User: The target is the Lj965 prophage protein.

Target sequence: MSVIDLDKRIKVDNKVEVKLAGKTYKIVFDDNFQKNVAKASVEVMNGLKALDDPNFEDKELAIQKKDVENTFTSVKNAAISALDKLLGNGEGKRLYKYYNYSTDALGAVLNALNDEATKSVEVKEKKRKALKHMSTPSTVSAGVSMRA

Starting minibinder: DDERRRRRRRLLKRFMRYFDKAFKRLGKVSLFDRVLIFIILFRRFRKKNGISREDARFILRVLIYALFMPQFFGEDFFKENADEIFEYVYGRDD

All structures and binding outcomes here are computed predictions, not measurements.

What does E80T do to the binder in the first trial?

Advisor: E80T is predicted to bind more weakly than the starting design, which stays the parent, meaning the best design so far. Binder E80, on helix 4, has no lasting contact with the target, yet with threonine there the complex cannot be modelled reliably. The contacts do not explain this.

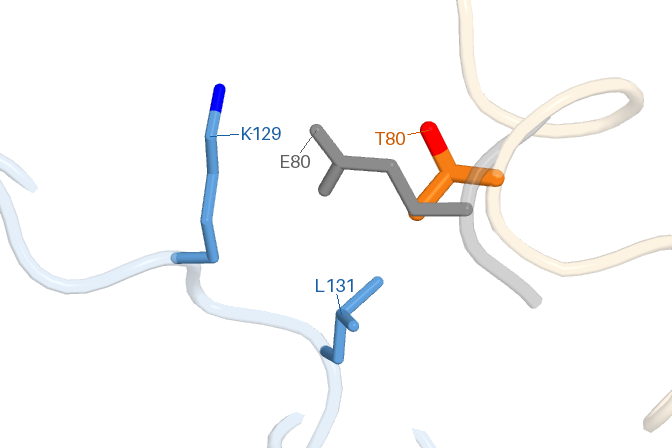
E80T overlaid on the parent's pose near target K129 and L131, with the old side chain gray, the new one orange and target residues blue. Throughout, dashed lines are the polar contacts of just the one model drawn; a bond that most other predictions lack is treated as absent in the text.

User: What about L36R+I39V?

Advisor: This pair is predicted to bind far more weakly. In the parent's helix 2, L36 rests against target K65 and V68, and I39 against target F56 and Q64. The variant has no dependable pose. Adding a charge and trimming a side chain may both spoil nonpolar packing, but their effects cannot be separated.

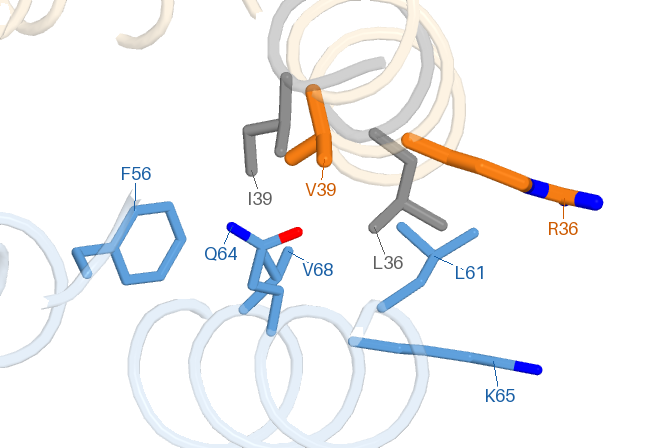
L36R+I39V overlaid on the parent's pose, with target F56, L61, Q64, K65 and V68.

User: How does P70K+Q71E fare?

Advisor: It is predicted to bind far more tightly and becomes the parent. On binder helix 3, position 70 only grazes target N111 before and after. Position 71 trades a hydrogen bond to the backbone of target D104 for one from its own backbone to target N111.

The pose shifts: binder Y65 gains packing on target L48 and a hydrogen bond to D52, and binder M69 reaches target V44. Some contacts go, including binder I64 against target L48. Removing proline may let the helix settle differently, but neither substitution can take the credit alone.

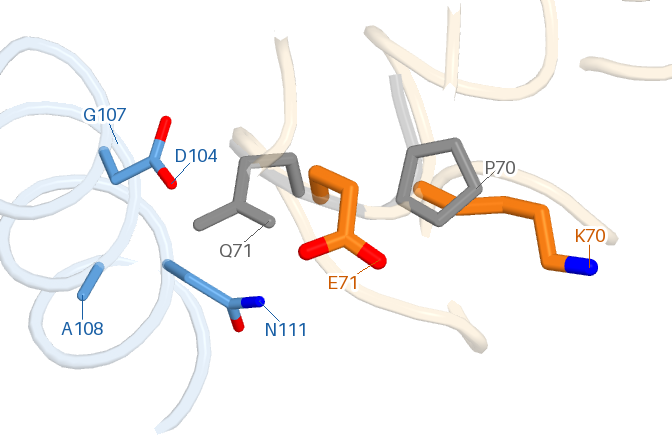
P70K+Q71E beside target D104, G107, A108 and N111.

User: What happens with I39F+R61E on this parent?

Advisor: Predicted binding is much weaker, and no reliable pose emerges. The parent's I39 touches target F56, while its R61, on helix 3, forms a salt bridge with target D52. Glutamate would probably repel that aspartate, and phenylalanine may crowd F56; either could be responsible.

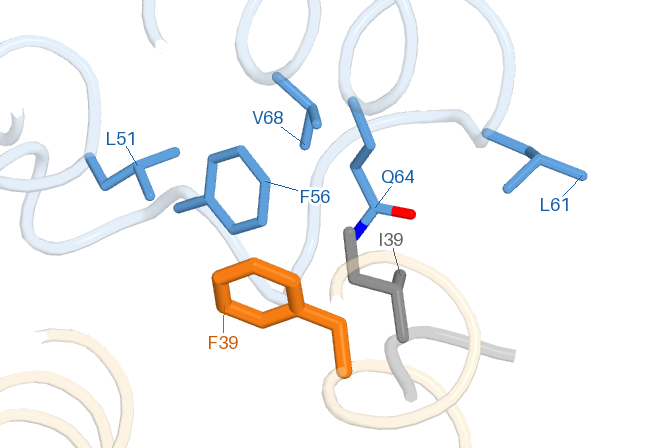
I39F among target L51, F56, L61, Q64 and V68.

User: And L31I+K70R?

Advisor: The variant is predicted to bind more weakly. On binder helix 2, I31 keeps leucine's backbone hydrogen bond to target D104, but leans on D104 in place of target F72. Binder R70, like the lysine, hardly meets target N111. Losing the fit against an aromatic ring is a plausible cause, though L31I is not tested alone.

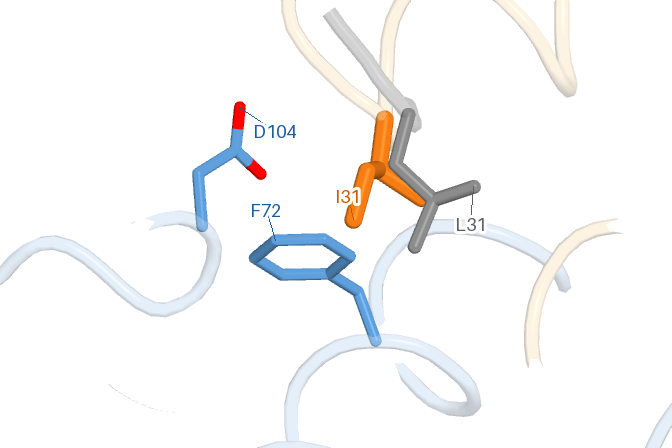
L31I with target F72 and D104.

User: What does M69Y do?

Advisor: M69Y is predicted to bind far more weakly. Binder M69, on helix 3, lies against target S41, V44 and M45. Tyrosine adds a hydrogen bond to the S41 backbone but leaves V44. As the pose moves, binder E71 and F73 lose their backbone hydrogen bonds to target N111 and N114. A flexible side chain seems to fit here better than a rigid ring.

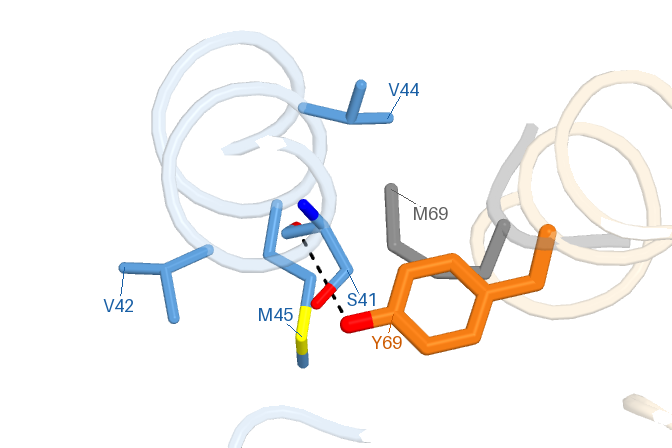
M69Y against target S41, V42, V44 and M45.

User: How about A56N+F73A?

Advisor: Together they are predicted to bind much more weakly. Both sit on binder helix 3, where A56 only brushes target E57 but F73 covers target V37, A40, S41 and V44. The variant cannot be placed with confidence. Stripping the ring from that largely nonpolar patch is the likelier cause, although A56N may contribute.

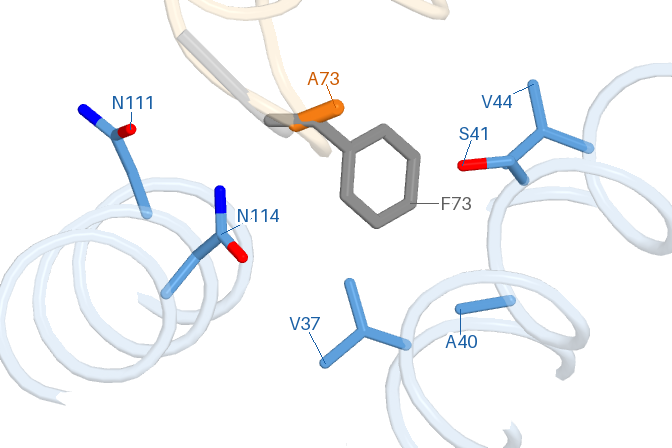
F73A with target V37, A40, S41, V44, N111 and N114.

User: What comes of V35F?

Advisor: Much weaker binding is predicted. Binder V35, on helix 2, nestles against target V68 and F72, and phenylalanine leaves the binder without a trustworthy pose. Both side chains are hydrophobic, so the trouble is probably the ring's size and shape.

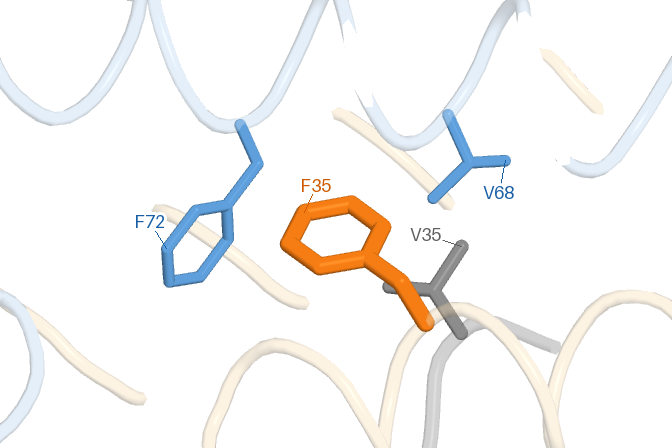
V35F next to target V68 and F72.

User: And R43Y+E71R?

Advisor: This design is predicted to bind far more weakly. Binder R43, on helix 2, hydrogen-bonds to target Q64 and the K59 backbone and lies along L61. Tyrosine gives these up to sit against target F56 and E57. Binder R71 loses the backbone bond to target N111 and only skims the surface. Both positions lose hydrogen bonds as the pose shifts, so either may matter.

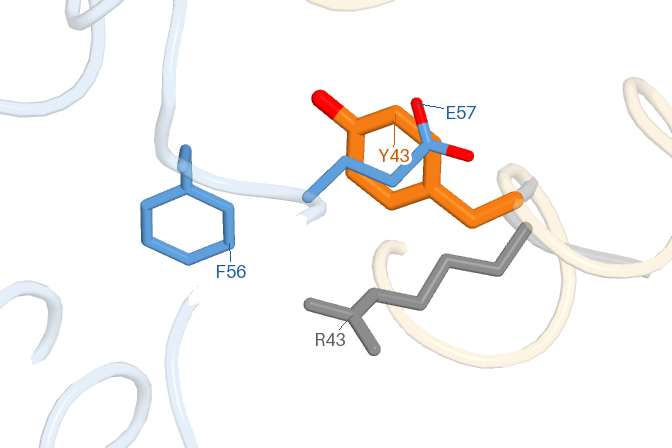
R43Y with target F56 and E57, the parent overlaid on the new pose.

User: What is the result of F32L?

Advisor: F32L is predicted to bind more weakly. On binder helix 2, F32 spans target K65, V68, E69 and F72, whereas leucine reaches only E69 and F72. The broad ring appears to cover this stretch of target helix better.

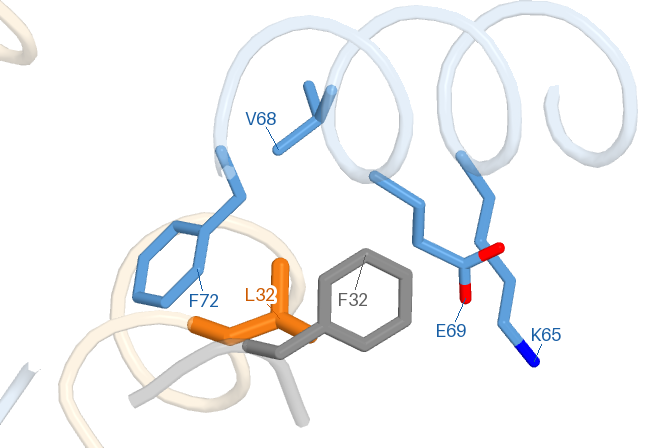
F32L facing target K65, V68, E69 and F72.

User: How does I39Y+R57Y compare with the parent?

Advisor: It is predicted to bind much more weakly. Binder Y39 still meets target F56. On helix 3, binder Y57 keeps target P54 and adds packing and hydrogen bonds at D52 and D53, but loses the backbone bond to target E57. In the shifted pose, binder I40 leaves target L61, and binder R53 and Y65 lose hydrogen bonds to target P54 and D52. The rings may be accommodated at their neighbours' expense.

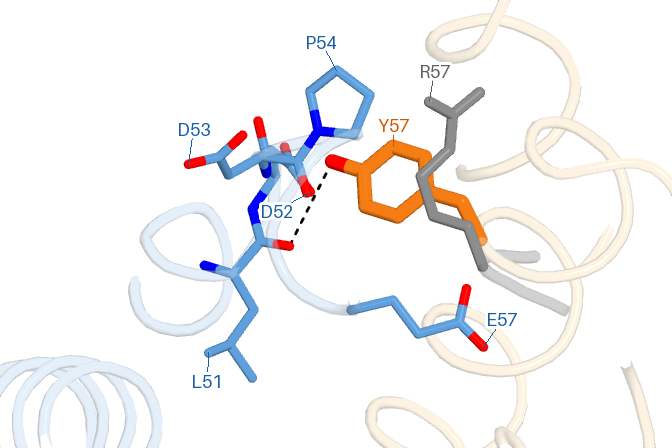
R57Y beside target L51, D52, D53, P54 and E57.

User: What about E71Y?

Advisor: The prediction is far weaker binding. Binder Y71 hydrogen-bonds to target D104 and gives up the backbone bond to target N111, while binder F72 comes away from target V44. Glutamine, arginine and tyrosine at position 71 all lack that N111 bond, suggesting that glutamate supports a favorable backbone placement.

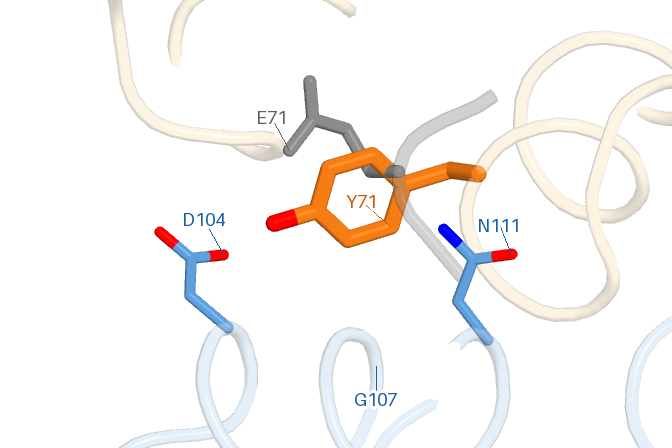
E71Y with target D104, G107 and N111.

User: And R57E?

Advisor: R57E is predicted to bind more weakly. The binder's new glutamate still touches target P54 but loses the backbone hydrogen bond to the target's own E57. The salt bridge from binder R61 to target D52 also disappears. A negative charge is probably unwelcome beside this acidic stretch.

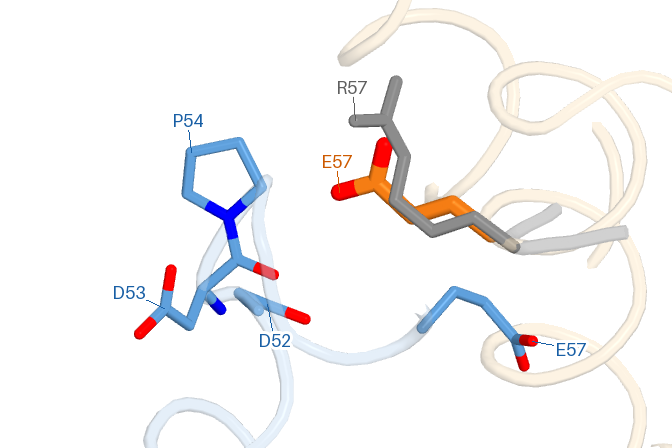
R57E near target D52, D53, P54 and E57.

User: What does R46I do?

Advisor: It is predicted to bind far more weakly. The parent's R46, on helix 2, forms a salt bridge with target E57, while isoleucine makes no persistent contact. A short, uncharged side chain presumably lacks both the reach and the attraction needed here.

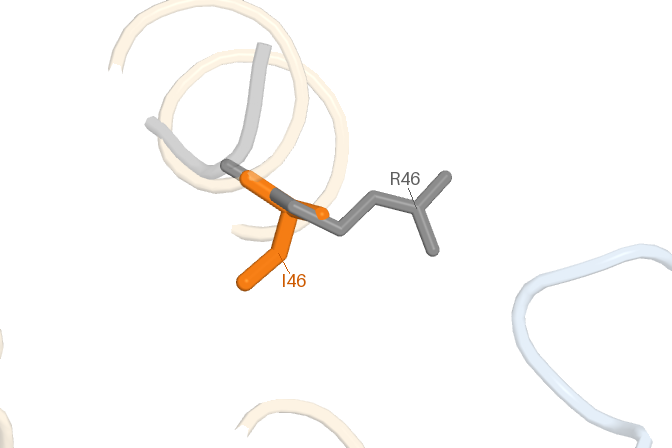
R46I with the parent overlaid on the new pose and no target residue close enough to draw.

User: How does F77L turn out?

Advisor: Weaker binding is predicted. Binder F77, on helix 4, rests on target S41, and leucine seems too small to hold that contact. The pose also shifts, parting binder F72 from target V44 and breaking the salt bridge between binder R92 and target D52.

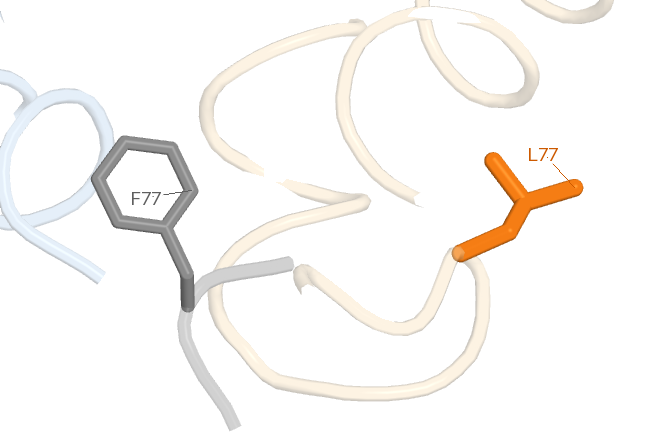
F77L with the parent overlaid on the new pose and no target residue within drawing range.

User: What about F42Y+A56S?

Advisor: The pair is predicted to bind more weakly. Binder position 42, on helix 2, scarcely reaches target E57 with either ring, while binder S56 gains a hydrogen bond to it. Binder F72 slips off target V44 as the pose changes. The new bond may not repay the cost of taking polar groups out of water, but the contacts give no clear answer.

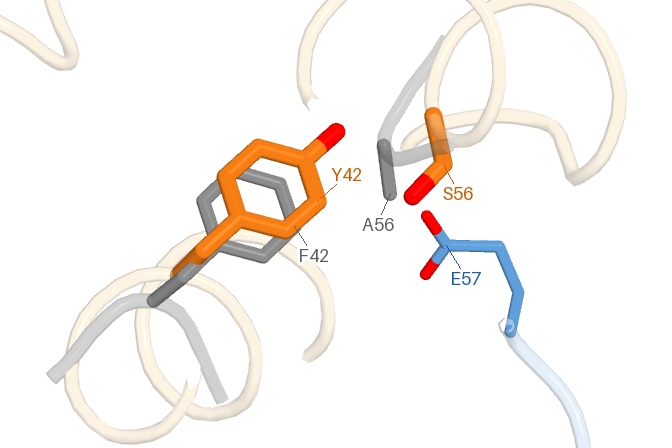
F42Y+A56S around target E57.

User: And L26K?

Advisor: L26K is predicted to bind more tightly and is carried forward in the new parent. Neither leucine nor lysine in this binder loop holds a contact with the target. Elsewhere, binder L12 meets target V144, and binder R57 gains packing on target D52 and a hydrogen bond to the D53 backbone, while binder F72 loses target V44. The benefit looks indirect, and the contacts do not show how it arises.

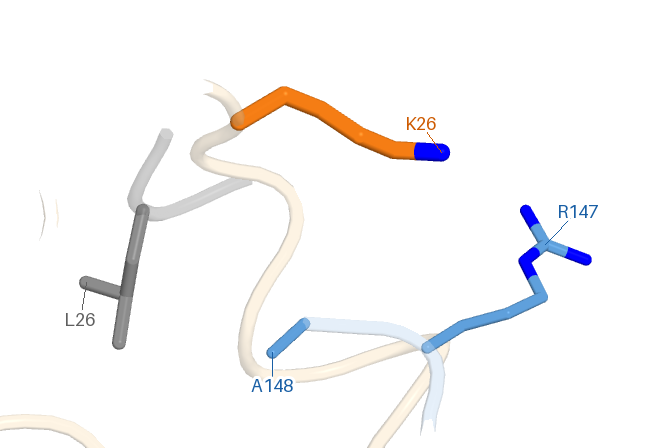
L26K near target R147 and A148, the parent overlaid on the new pose.

User: What happens with K24E+R61L?

Advisor: This variant is predicted to bind more weakly, so the parent stays. Binder loop position 24 has no stable target contact either way. Binder L61 lies against target L51 and D52 but cannot keep arginine's salt bridge. Binder R57 takes up a bridge to D52 while losing its hydrogen bonds to the target backbone there. Losing the charge at 61 could explain the result, as with R61E, but neither is tested alone.

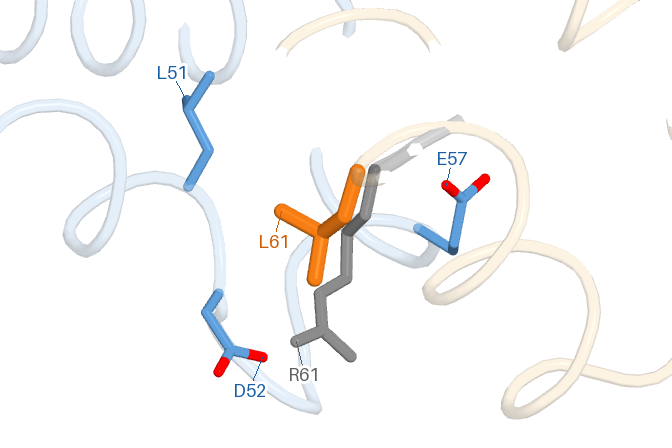
R61L with target L51, D52 and E57.

User: Which design is best overall?

Advisor: The one carrying L26K+P70K+Q71E, which is predicted to bind far more tightly than the start and has a confidently modelled interface.

Final sequence: DDERRRRRRRLLKRFMRYFDKAFKRKGKVSLFDRVLIFIILFRRFRKKNGISREDARFILRVLIYALFMKEFFGEDFFKENADEIFEYVYGRDD

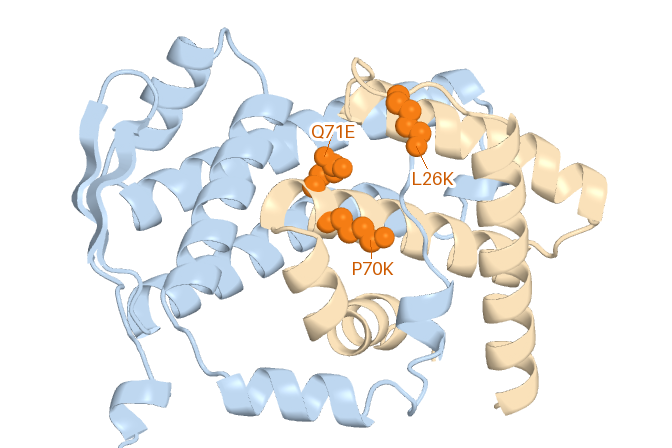
The final complex, with the target pale blue, the binder pale orange and side chains that differ from the start as orange spheres.

User: What does this target want from a binder?

Advisor: The predictions favor closely fitted hydrophobic side chains on binder helices 2 and 3. Binder L31, F32, V35 and L36 cover the surface around target V68 and F72, and binder I39 meets target F56. Binder M69 and F73, joined by F77 from helix 4, cover the target helix from V37 to M45. Shape matters: rings are favored at 32, 77 and probably 73, a small side chain at 35 and a flexible one at 69.

Along the target's acidic stretch from D52 to D58, they favor binder arginines at 46 and 57, and probably at 61 and nearby 43. They also favor binder K70 with E71, where the backbone bonds to target N111, and lysine at loop position 26.

They argue against acidic residues facing that acidic stretch, rings at 35, 69 or 71, and gaining a local hydrogen bond at the cost of established contacts elsewhere.